Learning binder design with a nanobody against a cystatin domain-containing protein

The target is a cystatin domain-containing protein, or possibly one domain of it: MMVGGWKIADIGACELPQKIAAGFKEAFNGMVGAKYIPVLYCGYQIVRGTNHAVICKLTQEGNNEMEHIAKVILSEDLDGKFQIIKIEIIL

The starting binder is a nanobody, numbered sequentially along its chain: EVQLVESGGGLVQPGRSLTLSCAASGFSLSGASVGWYRQAPGKQRELVAAIIRGITMYADSVKGRFTISRDNAKNSIYLQMNSLRPEDTALYYCARNSEGTLDIDLAVWGQGTQVTVSS

Predicted structure:
Amino acid sequence: MMVGGWKIADIGACELPQKIAAGFKEAFNGMVGAKYIPVLYCGYQIVRGTNHAVICKLTQEGNNEMEHIAKVILSEDLDGKFQIIKIEIIL
Amino acid sequence: EVQLVESGGGLVQPGRSLTLSCAASGFSLSGASVGWYRQAPGKQRELVAAIIRGITMYADSVKGRFTISRDNAKNSIYLQMNSLRPEDTALYYCARNSEGTLDIDLAVWGQGTQVTVSS
């Protein structure tokens, strides 16, 4: 007997620091096929540049029933370019 | 032994197509997060296409031209590459992560297959 899975609440973005919101958009602007809503900026790690942790909602384009909450790690290099280096589905 | 082996690379002219294959042995790809990455000389390795928990995503630079797929019966991942351009020239890597994660540091990687697109 199977029960229903977790459902994602109808959530939108919290306010994010402007640099992080722009960097998230930049990093995901290079990725298509899914919709990405940044929800919460969690923190950062200083490396050669900076890694940033953001919680987001992922939705498959064309299938609103395929939604997840994910932790995304963005790298910001010394020139300020943002890239996705990790995606971890939480729900 | 856990292994991923890519094949199907080569030298092709712009506008042509190639299909890359990635065969897994020693473990199952069913349920896994899978992806294709590429690395051009002097560049960082970049994600090209991935499947993670039913979500399919592509680099914008390959949108509409490349398609990732998985054949669980053959324990294999494919990358169909159409309308190839010189900037697609790179060493292409298949990667596998546990379900629900894409993480370049924890992935099982293949050795790569070279794709060269030139006149």

All structures and binding effects described here are computed, not measured.

What happens when the binder's Leu102, in the CDR3 loop, is mutated to Trp?

Result: The modelled interaction is essentially unchanged. Leucine and tryptophan both make a backbone-to-backbone hydrogen bond with the target's Ile87, and the large ring adds no contact. The starting sequence remains the working design, the one each new mutant is built on and compared with.

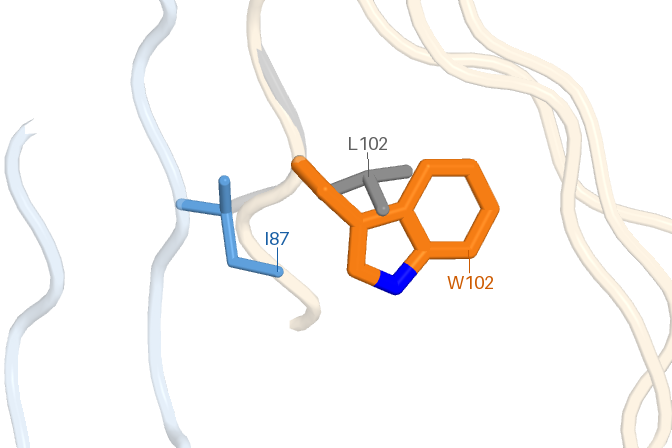
Leu102 to Trp beside the target's Ile87, with the old side chain in gray, the new one in orange and the target in blue. Only one of the repeated predictions is pictured each time, with dashes for its possible hydrogen bonds; the description keeps to bonds found in a majority of the models.

What about a pair of mutations in the binder's CDR2, Thr56 to Phe and Tyr58 to Phe?

Result: The modelled interaction gets stronger, and this mutant becomes the working design. Phe56 keeps the backbone hydrogen bond to the target's Gln60 and now also rests against that residue. Phe58 lacks tyrosine's hydroxyl but still pairs its backbone with that of the target's Val32. The added packing may help, though neither mutation can be credited alone.

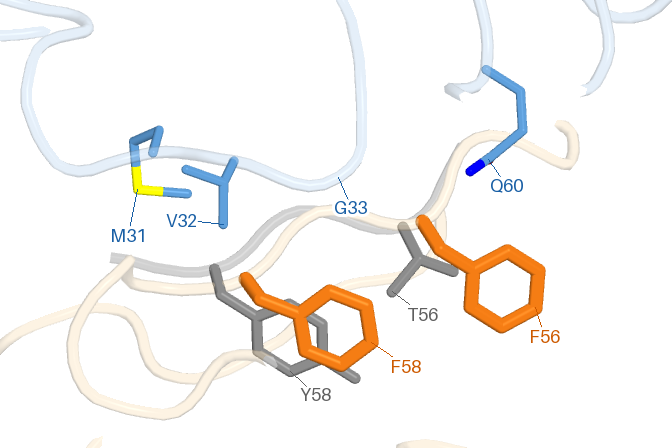
Thr56 to Phe and Tyr58 to Phe, with the target's Met31, Val32, Gly33 and Gln60.

How does the binder respond to Phe56 to Glu?

Result: The predicted interaction weakens, so Phe56 stays. Glutamate loses both the packing and the backbone hydrogen bond with the target's Gln60, and only grazes it and the stretch from Val32 to Ala34. The charged side chain apparently finds no partner here. Contacts also shift elsewhere: the binder's Asp103 gains a salt bridge to the target's Lys86, while its Arg53 loses a backbone hydrogen bond to the target's His68.

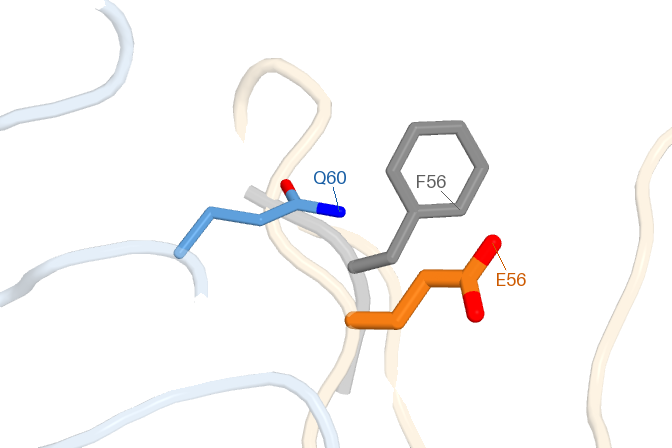
Phe56 to Glu next to the target's Gln60.

One position along in CDR2, what does Met57 to Gln do?

Result: It strengthens the modelled interaction and joins the working design. Methionine lies against the target's Tyr36 and Ile87, whereas glutamine lies against the target's Met31 and hydrogen bonds to Tyr36. Its amide offers a polar partner at a similar reach, which plausibly explains the gain, even though the binder's Leu47 and Phe56 give up some packing.

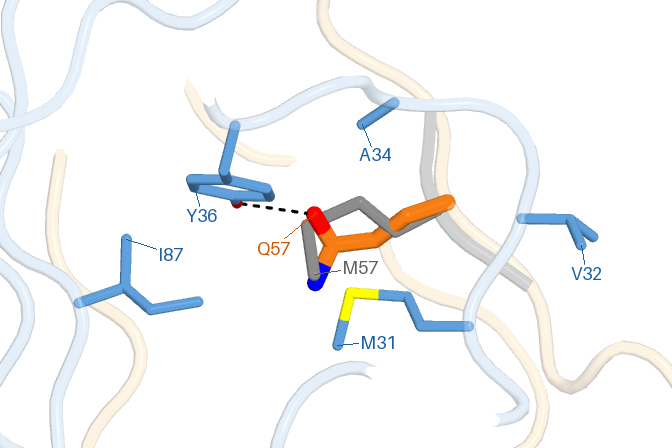
Met57 to Gln among the target's Met31, Val32, Ala34, Tyr36 and Ile87.

In the binder's CDR3, what follows from Gly100 to Tyr together with Thr101 to Met?

Result: The computed interaction becomes much weaker, and both mutations are dropped. Tyr100 retains glycine's backbone hydrogen bond with the target's Ile89 and adds packing there. Met101 presses against the target's Lys86 and Glu88, which threonine scarcely reaches. These added contacts do not explain the loss. One possibility is that the loop relies on glycine's backbone freedom.

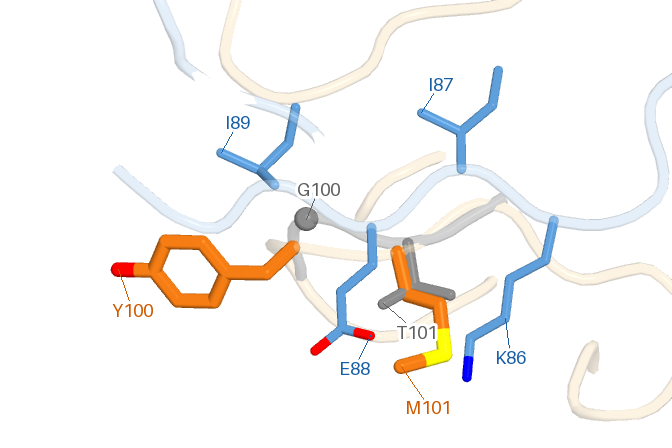
Gly100 to Tyr and Thr101 to Met along the target's Lys86, Ile87, Glu88 and Ile89.

And if the only mutation is Gly100 to Lys?

Result: The modelled interaction gets weaker, and glycine is kept. Lysine preserves the backbone bond to the target's Ile89 and leans on that residue, while the binder's Thr101 gains contact with the target's Lys86. With no contact lost, the cost may lie in the loop itself, since glycine can adopt backbone angles that strain other residues.

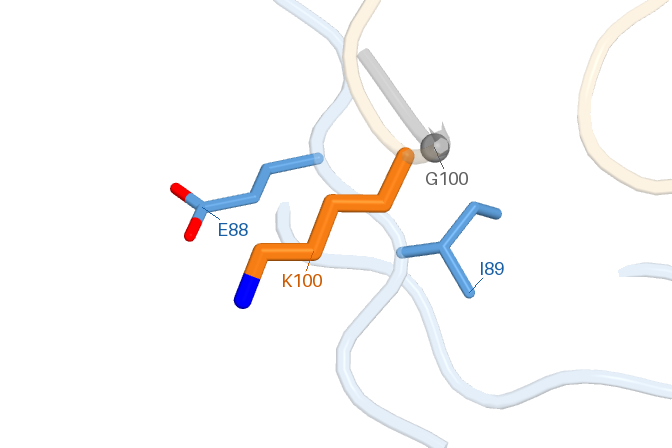
Gly100 to Lys near the target's Glu88 and Ile89.

Back in CDR2, how does a mutant with Phe56 to Trp and Ala59 to Pro fare?

Result: Its predicted interaction is far weaker, and it is set aside. Trp56 keeps the backbone hydrogen bond to the target's Gln60, and Pro59, like alanine, only brushes the target's Gly30 and Val32. The contacts offer no clear cause. The bulkier ring or proline's restricted backbone could be responsible.

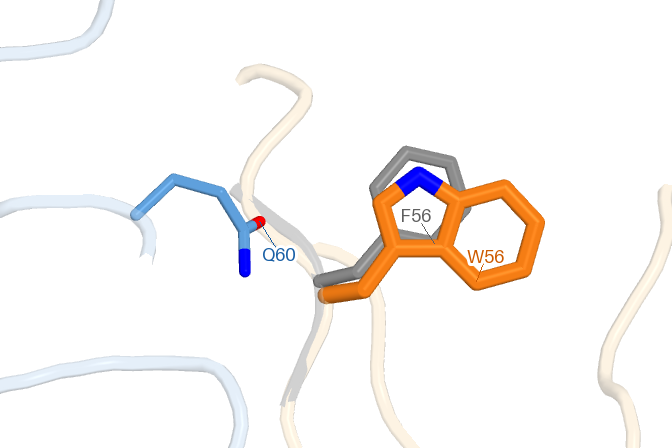
Phe56 to Trp beside the target's Gln60.

What is the effect of a negative charge in CDR3, Leu102 to Glu?

Result: The modelled interaction weakens sharply, and the mutation is not kept. In the working design, Leu102 now packs against the target's Ile87 as well as bonding to its backbone. The mutant cannot be placed reliably on the target, so its contacts are unknown. A likely difficulty is the cost of bringing a charge up against a hydrophobic side chain.

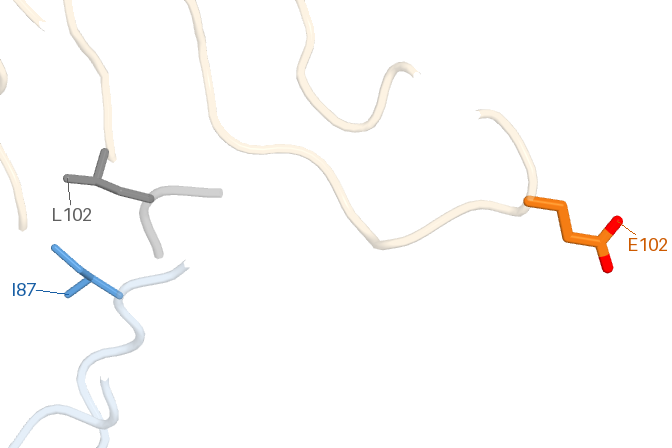
Leu102 to Glu, overlaid on the working design's pose, with the target's Ile87.

What about Leu102 to Ile at the same spot?

Result: A stronger modelled interaction brings Ile102 into the working design. The backbone bond and the packing with the target's Ile87 both persist, so the contacts alone do not explain the gain. Isoleucine branches close to the backbone and favors an extended conformation, which may suit pairing with the target strand that carries Ile87.

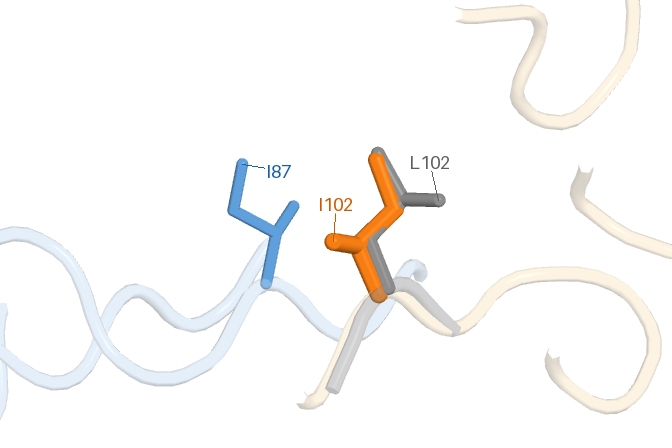
Leu102 to Ile against the target's Ile87.

How do Gln57 to Ile and Ala59 to Leu, both in CDR2, affect the binder?

Result: The computed interaction is much weaker, leaving the working design as it is. Ile57 still meets the target's Met31, but its hydrocarbon side chain cannot hydrogen bond to Tyr36. Leu59, like alanine, hardly engages the target, and the binder's Ile55 loses contact with the target's Ala34 and Leu58. The missing hydrogen bond is a reasonable suspect, although either mutation could contribute.

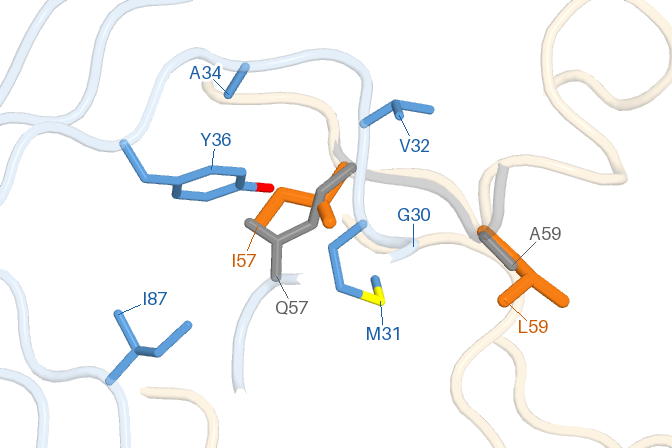
Gln57 to Ile and Ala59 to Leu, with the target's Gly30, Met31, Val32, Ala34, Tyr36 and Ile87.

What does Thr101 to Val do in CDR3?

Result: The predicted interaction holds about steady, and Thr101 stays. Valine replaces threonine's hydroxyl with a methyl group while keeping its shape. Both residues only skim the target's Lys86, Ile87 and Glu88, so the hydroxyl probably contributes little to the interface.

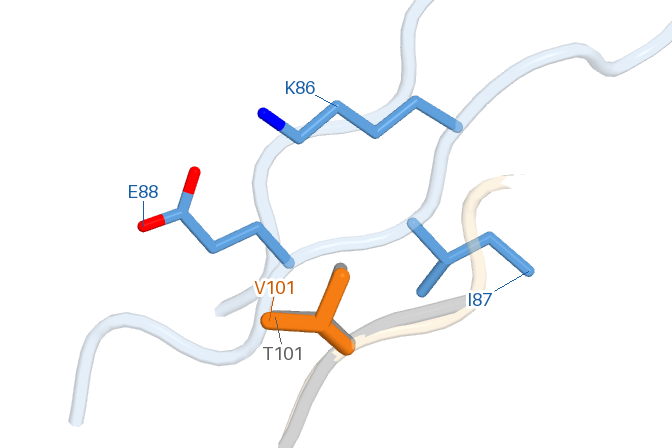
Thr101 to Val near the target's Lys86, Ile87 and Glu88.

What comes of Phe58 to Val in CDR2?

Result: The modelled interaction gets far weaker, so Phe58 is retained. Valine maintains the backbone pairing with the target's Val32, but nearby the binder's Phe56 loses its hydrogen bond to the target's Gln60, and its Ile55 loses contact with the target's His68. Contacts gained elsewhere do not compensate. The ring may help hold CDR2 in shape for its neighbors.

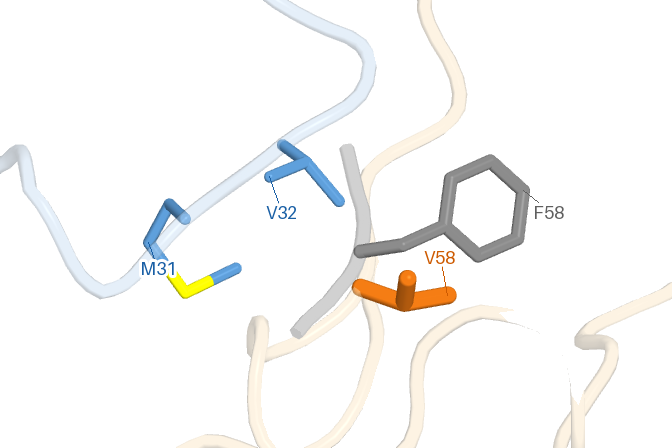
Phe58 to Val beside the target's Met31 and Val32.

With Ile102 now in the binder, how does Gly100 to Lys turn out?

Result: Once again the modelled interaction is weaker, and Gly100 remains. Lysine keeps the backbone bond and adds packing at the target's Ile89, and the binder's Thr101 and Arg53 gain contacts too. Seeing the same outcome in a second background supports the idea that this loop prefers glycine.

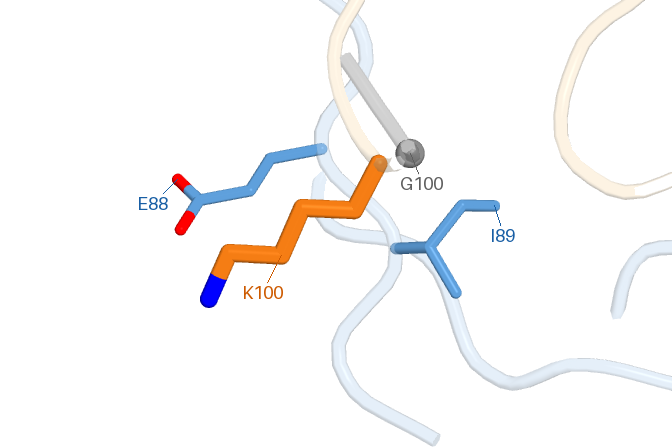
Gly100 to Lys with the target's Glu88 and Ile89.

What happens when CDR2 takes Gln57 to Phe along with Phe58 to Tyr?

Result: The predicted interaction weakens greatly, and neither mutation is carried forward. Phe57 touches the target's Met31 and Tyr36 but gives up the hydrogen bond to Tyr36. Tyr58 keeps the backbone bond with the target's Val32, while the binder's Ile55 loses its hold on the target's Ala34 and Met66. Losing the amide may matter, but its effect cannot be separated from that of the restored hydroxyl.

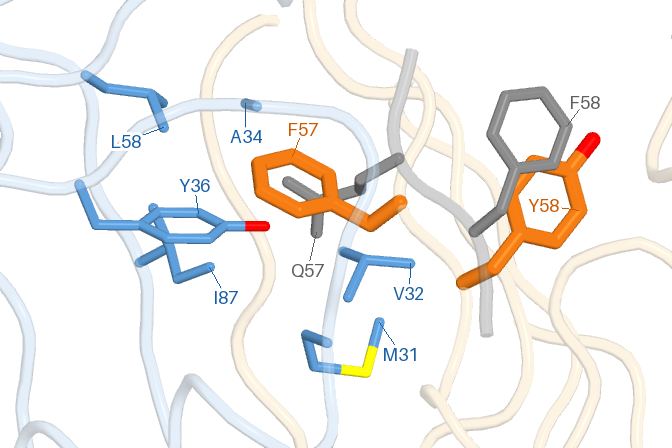
Gln57 to Phe and Phe58 to Tyr among the target's Met31, Val32, Ala34, Tyr36, Leu58 and Ile87.

How about Arg53 to Ser combined with Phe58 to Pro, in the same loop?

Result: This mutant's computed interaction is far weaker, and it is discarded. In the working design, Arg53 lies against the target's His68 and Ile89, and Phe58 bonds to the backbone of the target's Val32. No dependable arrangement emerges for the mutant. Serine may be too short to replace arginine's packing, and proline, which lacks a backbone NH, could disturb the pairing.

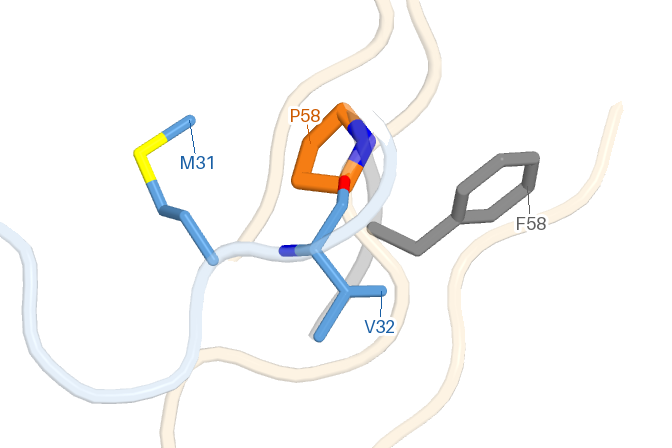
Phe58 to Pro next to the target's Met31 and Val32.

What does the binder's Gln57 to Met do on its own?

Result: The modelled interaction gets weaker, so Gln57 stays. Methionine contacts the target's Met31, Tyr36 and Ile87, but the hydrogen bond to Tyr36 disappears. This single reversal suggests that a well-placed polar bond is worth more here than broader hydrophobic contact, in keeping with the Ile57 and Phe57 mutants.

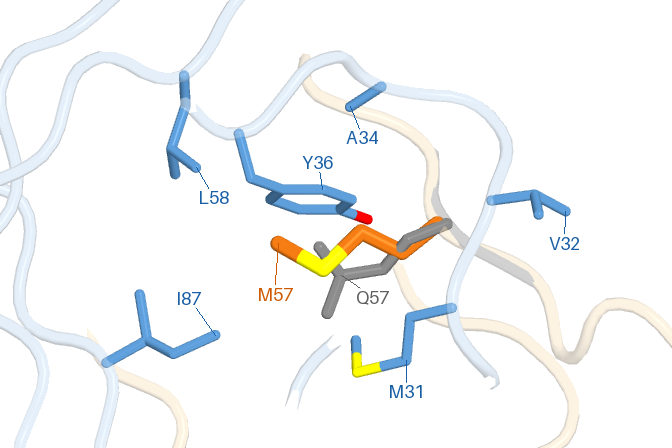
Gln57 to Met, with the target's Met31, Val32, Ala34, Tyr36, Leu58 and Ile87.

In CDR3, what is the effect of Ile102 to Phe?

Result: A weaker predicted interaction leaves Ile102 in place. Phenylalanine keeps the backbone bond with the target's Ile87 but no longer packs against it, although the binder's Ile52 and Gln57 pick up contacts. Tryptophan earlier only matched leucine, so rings seem to be accommodated here without offering isoleucine's advantage.

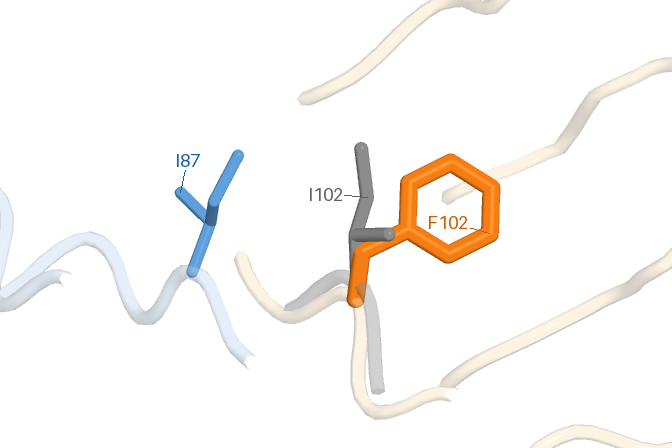
Ile102 to Phe beside the target's Ile87.

The best design overall carries Thr56 to Phe, Met57 to Gln, Tyr58 to Phe and Leu102 to Ile: EVQLVESGGGLVQPGRSLTLSCAASGFSLSGASVGWYRQAPGKQRELVAAIIRGIFQFADSVKGRFTISRDNAKNSIYLQMNSLRPEDTALYYCARNSEGTIDIDLAVWGQGTQVTVSS

Its modelled interaction is much stronger than that of the starting nanobody, and its interface is predicted with moderate confidence.

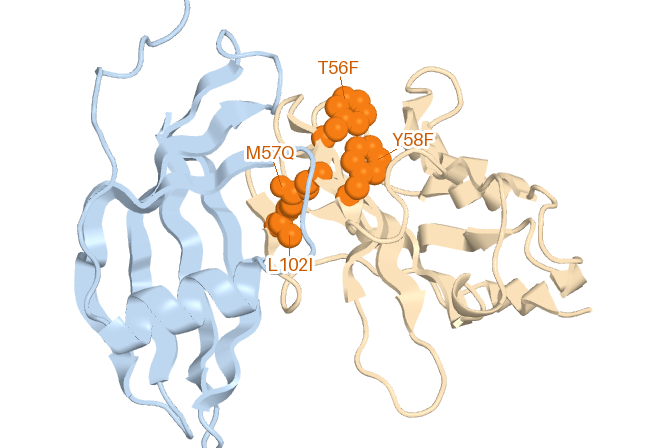
The whole final complex, with the target in pale blue, the binder in pale orange and the mutated side chains as orange spheres.

Against this target, the predictions favor a binder that pairs backbone with backbone in two regions. Binder positions 58 and 60 meet the target's loop at Val32 and Gly30, while positions 100 and 102 meet its strand at Ile89 and Ile87. The binder's hydrophobic Ile55 nestles among the target's Ala34, Leu58, Gln60, Met66 and His68, and its Ile52 and Arg53 cover the target's Ile89.

For the binder's side chains, the predictions favor glutamine at 57 to hydrogen bond with the target's Tyr36, isoleucine at 102 against the target's Ile87, glycine at 100, and phenylalanines at 56 and 58, whose benefit over the starting residues is seen only as a pair. Position 101 accepts threonine or valine. They disfavor glutamate at 56 or 102, lysine at 100, valine at 58 and hydrophobic replacements for Gln57. Proline at 58 or 59 is also suspect, though tested only alongside other mutations. Added contacts are an unreliable guide, since several mutants gain packing or a salt bridge to the target's Lys86 and are still predicted to bind more weakly.